The target is bacterial ribosome-binding factor A, a protein that helps the small ribosomal subunit mature. The site spans a helix, the loop that follows it and neighbouring β-strands, and the binder is a 125-residue nanobody.

Target sequence: MADRDRKNLKFANILKYQITQIIQKELSDPRIGFITITNIKISSDRRRATVYVSILGDEKQKKESLKGLTSAAGFIRHTLSRKIETRFTPEIEFIEDINPATRVEEILREIEGSKEQ

Starting nanobody: DVQLVESGGGLVQPGGSLRLSCAASGRSISDYNMGWFRQAPGKEREFVVAINPRGNTLDAVSLEGRFTISRDNAKNTVYLQINSLRPEDTAVYYCASQDILSGANFPGPGDIDYWGQGTLVTVSS

Predicted structure:
């Protein structure tokens, strides 16, 4: 339990490092603009990794960046499998990390929604 | 550690152009998002432009594309080309770097790892 959480945090840090290197140094897709990986969440069985990205630009540029990243997910996973030693290389999905202030407001709404029930 | 040294500031007339340089040492800029900020007298430091390792750039919309950033990884240097200079462009210009492993958006000054000392650009009438 605590040991698994510690191993998953260490694994998430390895993924953040490697995925960042792949995106910034090995991808050439021009749709992928100015992005930053803000967080990675790994499923308990390490089969899925959700990569949160902050994307700079207008809405069109953000959509194009997500399309480029999503198109590259298979390549990133394949490249990652060669760079890390793991039983399973997780499937990669990208989700836009919109705004920390907006996320706090969403959490507060969820707490208030629970009270209504 | 990374050290950033700006140069190229000076006095220019309105409508003129100026090219600033930022020489980096200690680490390769290929590991950093690089950018320029500026601070006019009595104002807060504001974002101007940025460039990532892949060469993608972002500029502040209010600057109307008059500011162009470029990078030369072999020289470990970034440049700022400023065109059509206006009196309101008078400011101290700062080079900035942010590790690509940072979890924060580059344009925020609170997420910058290294700053240069600044170079003064003065636009006279």
């Amino acid at each position: 339990m605590a040991d698994r959480d510690r191993k998953n945090l260490k694994f998430a840090n390895i993924l953040k490092y490697q995925i960042t290197q792949i995106i910034q140094k090995e991808l050439s897709d021009p749709r992928i603009g100015f992005i930053t990986i803000t967080n990675i969440k790994i499923s308990s069985d390490r089969r899925r990794a959700t990569v949160y990205v902050s994307i700079l630009g207008d809405e069109k540029q953000k959509k194009e960046s997500l399309k480029g990243l999503t198109s590259a997910a298979g390549f990133i996973r394949h490249t990652l499998s060669r760079k890390i030693e793991t039983r399973f290389t997780p499937e990669i999905e990208f989700i836009e990390d919109i705004n920390p202030a907006t996320r706090v407001e969403e959490i507060l709404r969820e707490i208030e929604g629970s009270k209504e029930q | 550690d990374v050290q950033l040294v700006e140069s190229g500031g000076g006095l220019v007339q309105p409508g003129g152009s100026l090219r600033l340089s930022c020489a980096a040492s200690g680490r390769s800029i290929s590991d950093y998002n690089m950018g320029w900020f500026r601070q006019a007298p009595g104002k807060e430091r504001e974002f101007v432009v940025a460039i990532n390792p892949r060469g993608n750039t972002l500029d502040a919309v209010s600057l109307e594309g008059r500011f162009t950033i470029s990078r030369d990884n072999a020289k470990n240097t970034v440049y700022l080309q400023i065109n059509s200079l206006r009196p309101e462009d008078t400011a101290v210009y700062y080079c900035a770097s942010q590790d690509i492993l940072s979890g924060a958006n580059f344009p925020g000054p609170g997420d910058i790892d290294y700053w240069g000392q600044g170079t003064l650009v003065t636009v006279s009438s």

All structures and binding effects here come from computation, not experiment. Numbering runs sequentially along each chain, without an antibody scheme. Every replacement is in the nanobody, and each mutant is built from and compared with the baseline, the best design up to that point.

What does N52I/L101A, in CDR2 and CDR3, do to the starting design?

Result: The mutant ranks far worse. Binder Asn52 lies against target Phe34, and binder Leu101 against target Tyr17 and Thr20. With both replaced, no reliable binding geometry emerges, and the effects cannot be separated.

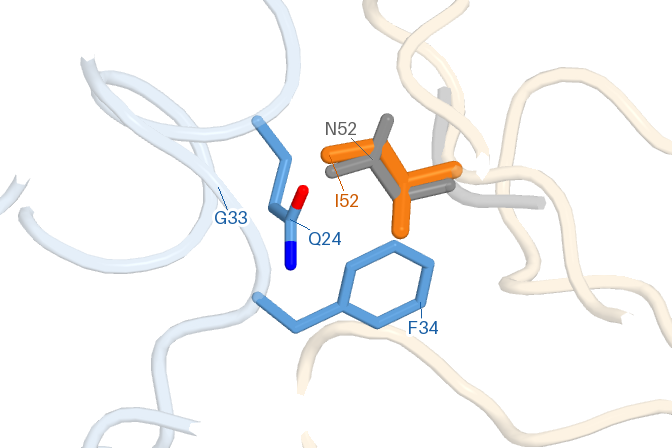
N52I near target Gln24, Gly33 and Phe34, with the old side chain gray, the new one orange and target residues blue. Only one of the repeated predictions is pictured each time, with dashes for its possible hydrogen bonds; the description keeps to bonds found in a majority of the models.

How does R54S in CDR2 fare?

Result: It is expected to hurt greatly. Binder Arg54 hydrogen-bonds to target Gln24 and the backbone of Ile23, Ile32 and Gly33. Serine bonds instead to the backbone of target Gln24 and Leu27, and is probably too short to span the loop as arginine does.

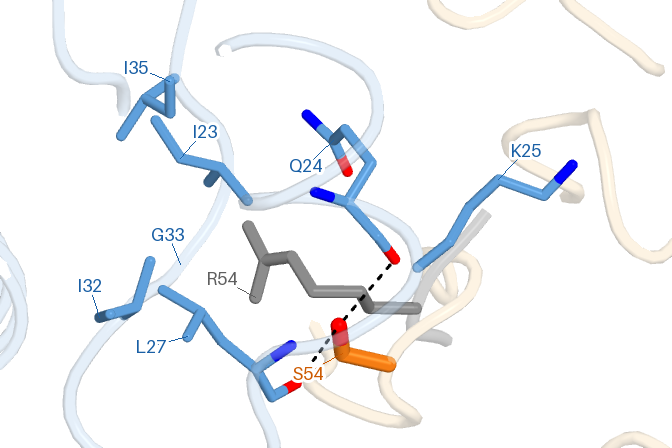
R54S with target Ile23, Gln24, Leu27, Ile32 and Gly33.

What follows from N56K/P109D, in CDR2 and CDR3?

Result: This mutant ranks better and becomes the baseline. Binder Asn56 rests on target Gly33; the longer lysine also reaches target Pro30 and hydrogen-bonds to its backbone. Neither residue at binder position 109 holds a lasting contact, so lysine is the likelier contributor, though it is not tested alone.

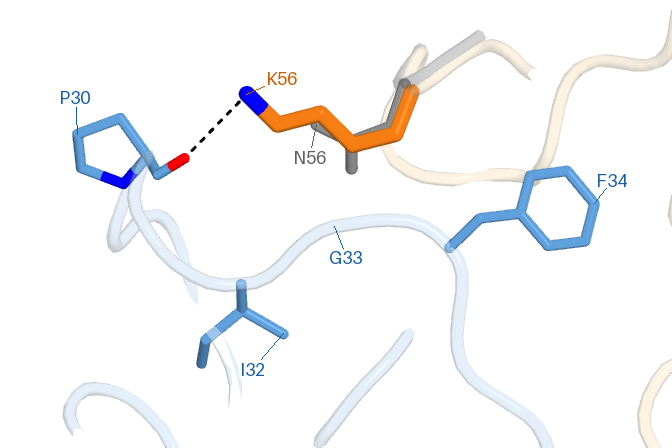
N56K with target Pro30, Ile32, Gly33 and Phe34.

What is the effect of S102I in CDR3?

Result: The replacement is expected to hurt badly. Binder Ser102 only grazes target Lys16, and isoleucine finds no stable partner. The nanobody moves, gaining some contacts but breaking its Asp31 salt bridge to target Lys25 and its Lys56 bond to target Pro30. A branched, nonpolar side chain may not fit this turn.

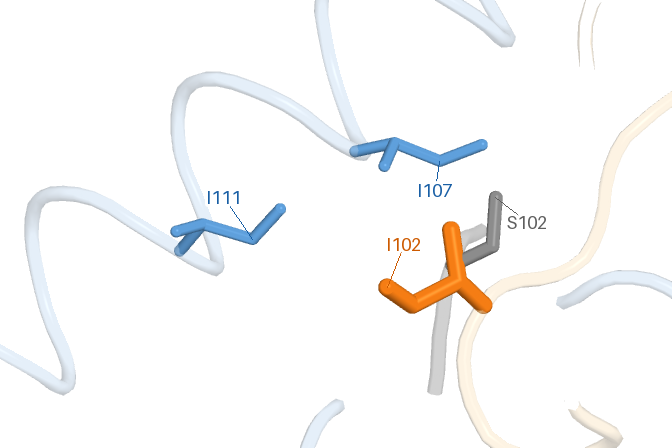
S102I with target Ile107 and Ile111.

How does D31Y/R54Y, in CDR1 and CDR2, compare?

Result: It ranks worse. Binder Tyr31 meets target Gln24 and Lys25 but cannot form a salt bridge. Binder Tyr54 lies along the target loop and bonds to the Ile23 backbone, without arginine's bonds to Ile32 and Gly33. The nanobody settles differently, and the added ring contacts apparently fail to repay the polar ones lost.

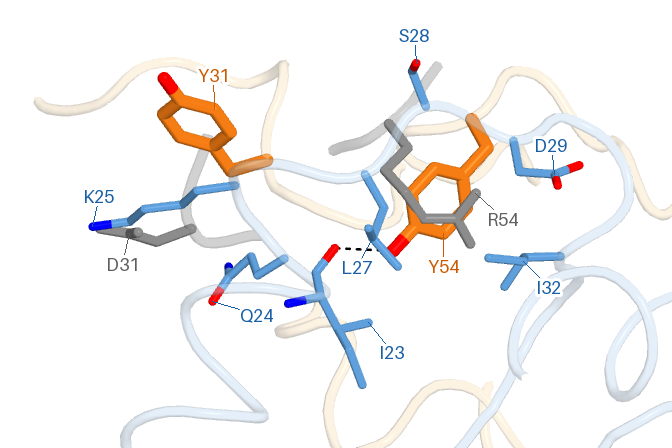
D31Y/R54Y with target Ile23, Gln24, Lys25, Leu27, Ser28 and Ile32.

What happens with L101R in CDR3?

Result: The mutant ranks far below the baseline. Binder Leu101 covers target Tyr17 and Thr20 while its backbone bonds to Lys16. Arginine yields no dependable model of the complex, perhaps because a long cation suits neither this patch nor the nearby lysine.

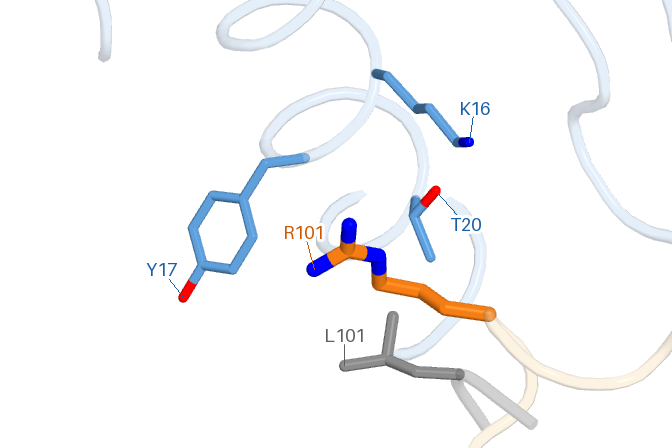
L101R with target Lys16, Tyr17 and Thr20.

Where does G103A in CDR3 rank?

Result: It ranks better and is carried forward. Binder Gly103 only brushes target Lys16, Thr36, Ile37 and Thr38, whereas alanine sets a methyl group against Thr38. That probably fills a small gap and may also steady the loop.

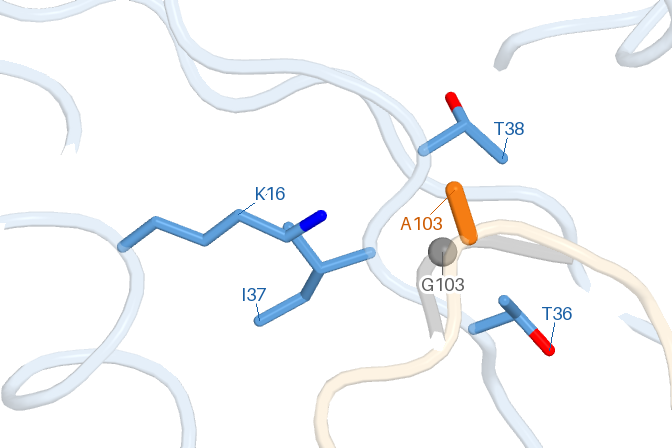
G103A with target Lys16, Thr36, Ile37 and Thr38.

What does F106W/P107L do in CDR3?

Result: The pair is expected to hurt considerably. Binder Phe106 and Pro107 sit on target Phe34 and Leu56, respectively. Tryptophan merely skims these residues, leucine loses touch, and the binder's Ala103 leaves target Thr38. A larger ring or the loss of proline's rigidity may reshape CDR3.

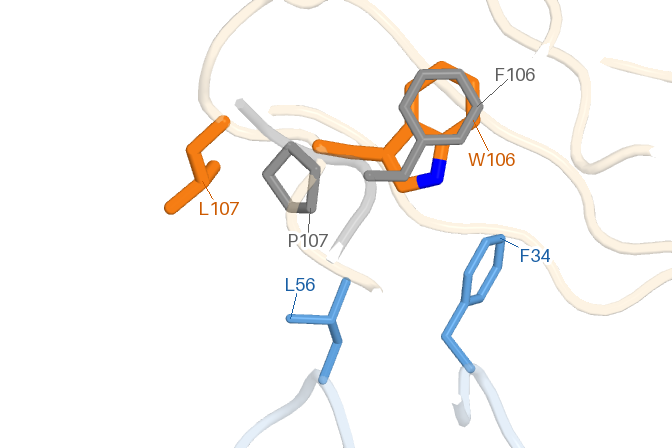
F106W/P107L with target Phe34 and Leu56.

How does R54F/K56S in CDR2 turn out?

Result: It ranks much worse. Binder Phe54 contacts target Ile23, Leu27, Ser28 and Ile32, but its ring cannot donate arginine's hydrogen bonds. Binder Ser56 loses lysine's bond to target Pro30. Despite new bonds elsewhere, the target loop seems to need long donors.

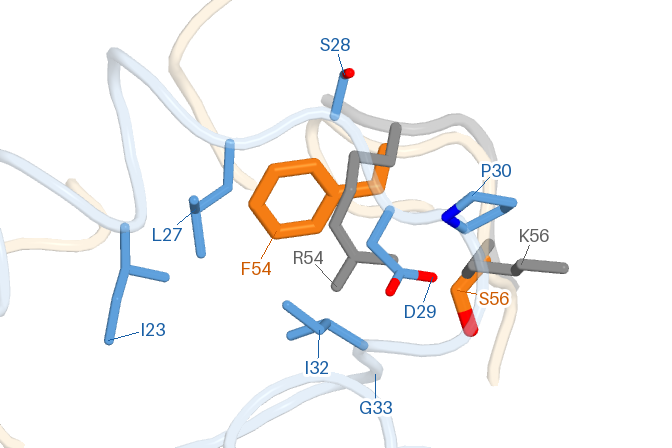
R54F/K56S, with the old binder laid onto the new pose, near target Ile23, Leu27, Ser28, Pro30, Ile32 and Gly33.

What comes of L58A, at the edge of CDR2?

Result: This mutant ranks worse. Alanine touches target Phe34 and Leu56 just as leucine does, so the partners alone do not explain the drop. It presumably buries less surface, and binder Asn105 also loses a hydrogen bond to target Thr36.

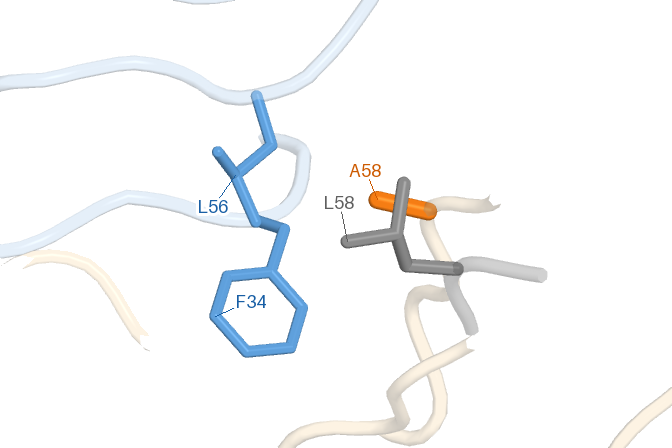
L58A with target Phe34 and Leu56.

What is the outcome of A104L in CDR3?

Result: It is expected to hurt severely. Binder Ala104 has only a glancing contact with target Thr36, while leucine presses against Phe34, Ile35, Thr36 and Leu56. Meanwhile binder Ala103 leaves target Thr38, and binder Asn105 loses its bond to Thr36. Leucine seems to win its place at its neighbours' expense.

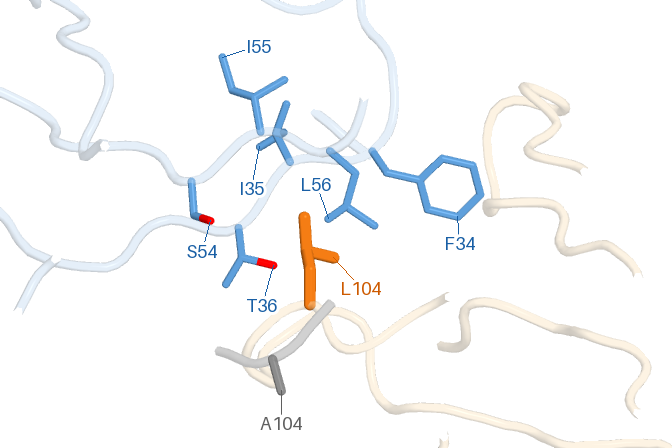
A104L, with the old binder laid onto the new pose, near target Phe34, Ile35, Thr36 and Leu56.

How does the design respond to S30E/D31Y in CDR1?

Result: The mutant ranks far worse. Binder Ser30 skims target Lys25, and binder Asp31 forms the salt bridge to it. Neither new residue stays on the target, and the nanobody repositions, losing CDR2 contacts with target Gln24 and Pro30. Moving the negative charge one position back apparently does not preserve its role.

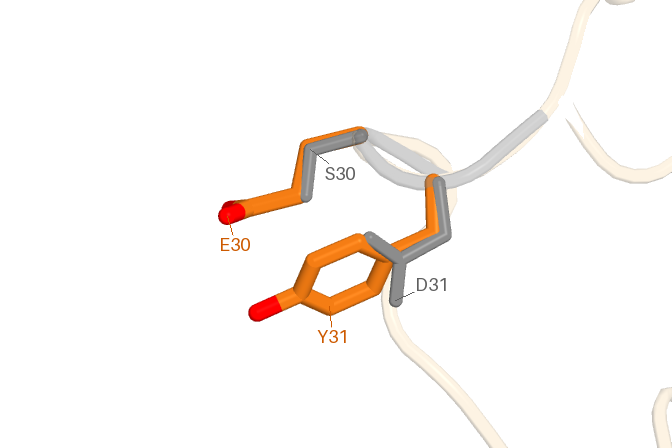
S30E/D31Y, with the old binder laid onto the new pose and no target residue close enough to draw.

What about I100Y/A103P in CDR3?

Result: A large loss is expected. Binder Ile100 rests on target Thr20 and Gln24; tyrosine instead reaches Gln21, Gln24 and Lys25, hydrogen-bonding to Gln21. Proline gives up alanine's contact with target Thr38, and the nanobody is displaced. Either the ring's bulk or proline's backbone constraint could be responsible.

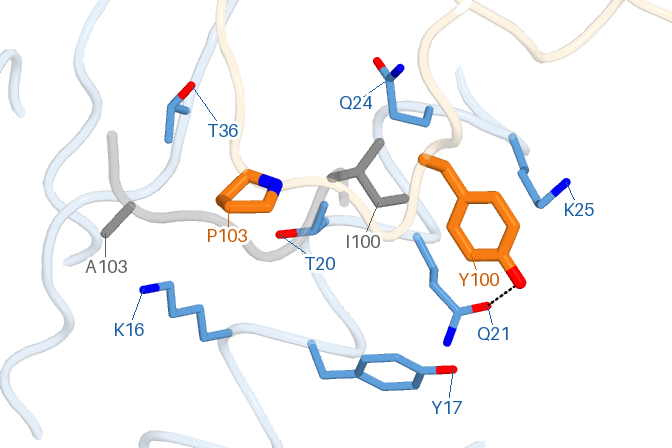
I100Y/A103P with target Thr20, Gln21, Gln24, Lys25 and Thr36.

How does L101T/A104Y in CDR3 perform?

Result: It ranks better and becomes the baseline. Binder Thr101 keeps leucine's contacts with target Lys16, Tyr17 and Thr20. Binder Tyr104 reaches a new patch, target Ala101, Thr102, Arg103 and Glu106, where a ring with a polar tip plausibly suits the mixed surface. Unlike Leu104, it leaves neighbouring contacts intact. It probably drives the gain, but the replacements are not separated.

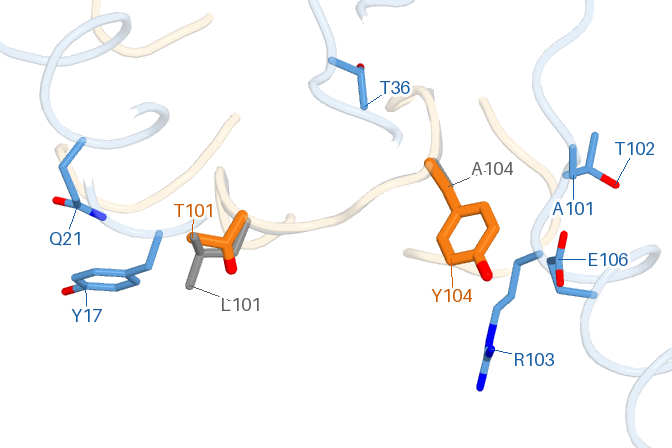
L101T/A104Y with target Tyr17, Ala101, Thr102, Arg103 and Glu106.

What does S102I do in this baseline?

Result: It again ranks far worse. Binder Ser102 lightly touches target Lys16, Thr36 and Ile37, and with isoleucine no trustworthy complex is predicted. The repeat suggests that this position has little room, however modest its contacts.

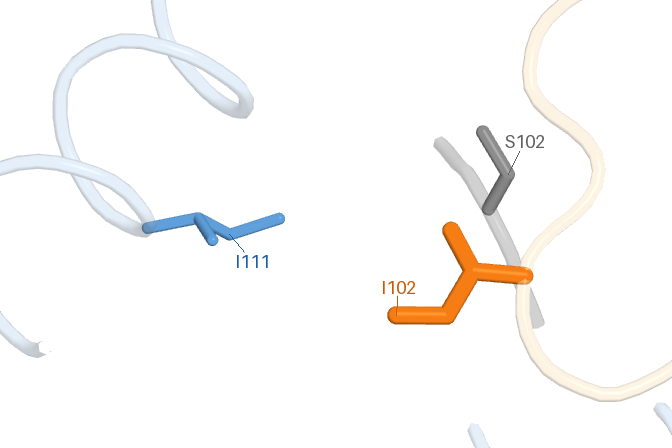
S102I with target Ile111.

Where does L58A/Y104L place?

Result: The pair is expected to hurt greatly. Binder Ala58 keeps target Leu56 but loses Phe34. Binder Leu104 gives up tyrosine's patch and only grazes target Val104, while binder Ala103 leaves target Thr38. Ala58 and Leu104 each ranked worse alone earlier, so both may contribute.

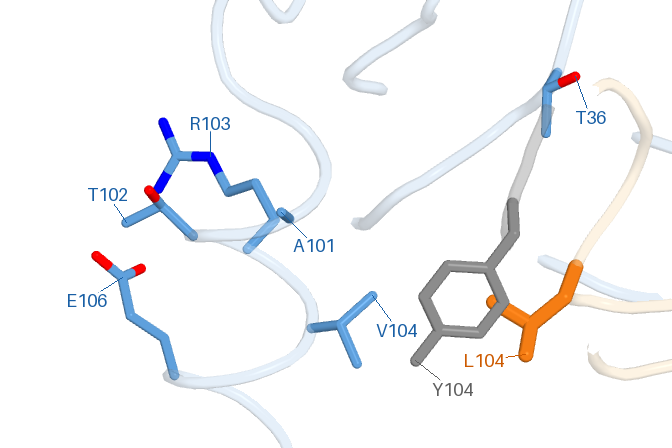
Y104L with target Ala101, Thr102, Arg103, Val104 and Glu106.

What is predicted for L58F/I100V?

Result: This mutant ranks much worse. Binder Phe58 trades target Phe34 for Gly57 while keeping Leu56, and the shorter binder Val100 keeps target Thr20 but loses Gln24. Binder Arg54 also loses its bond to target Ile23. Shape appears to matter even among hydrophobic side chains, though neither replacement is isolated.

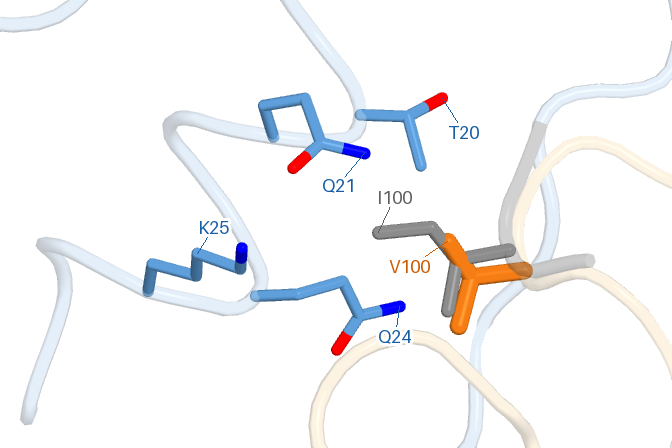
I100V with target Thr20, Gln21, Gln24 and Lys25.

The best design overall carries N56K/L101T/G103A/A104Y/P109D. It ranks far better than the start, and its interface is predicted with confidence.

Final nanobody: DVQLVESGGGLVQPGGSLRLSCAASGRSISDYNMGWFRQAPGKEREFVVAINPRGKTLDAVSLEGRFTISRDNAKNTVYLQINSLRPEDTAVYYCASQDITSAYNFPGDGDIDYWGQGTLVTVSS

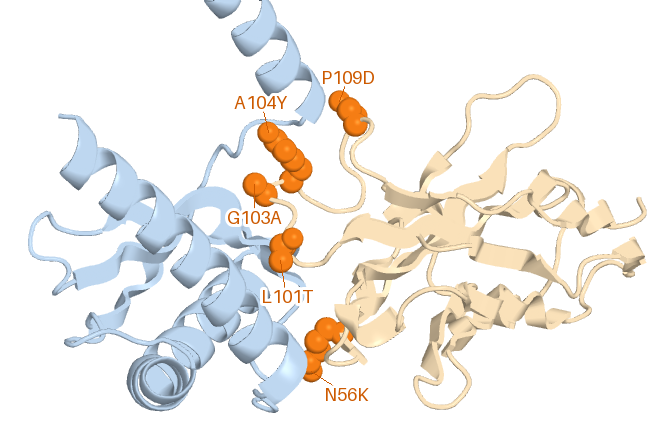
The final complex, target pale blue and binder pale orange, with side chains that differ from the start as orange spheres.

For the target loop around Pro30 to Gly33, the predictions favor long hydrogen-bond donors, binder Arg54 and Lys56, with binder Asp31 pairing with target Lys25 nearby. On the target helix, they favor binder Ile100 against Thr20 and Gln24, and an uncharged, modestly sized residue, threonine or leucine, at binder position 101.

Target Phe34 and Leu56 are best covered by the original nonpolar set of binder Leu58, Phe106 and Pro107, with binder Asn105 bonding to target Thr36 and Ser54. The rest of that CDR3 turn does best with a small serine at 102, alanine at 103 against target Thr38, and tyrosine at 104 reaching toward target Arg103 and Glu106.

The predictions argue against serine or aromatic rings at binder position 54, tyrosine at 31, alanine at 58, arginine at 101, isoleucine at 102 and leucine at 104, although the aromatic replacements are tested only in pairs. Added bulk is favored only where it gains surface without dislodging existing contacts.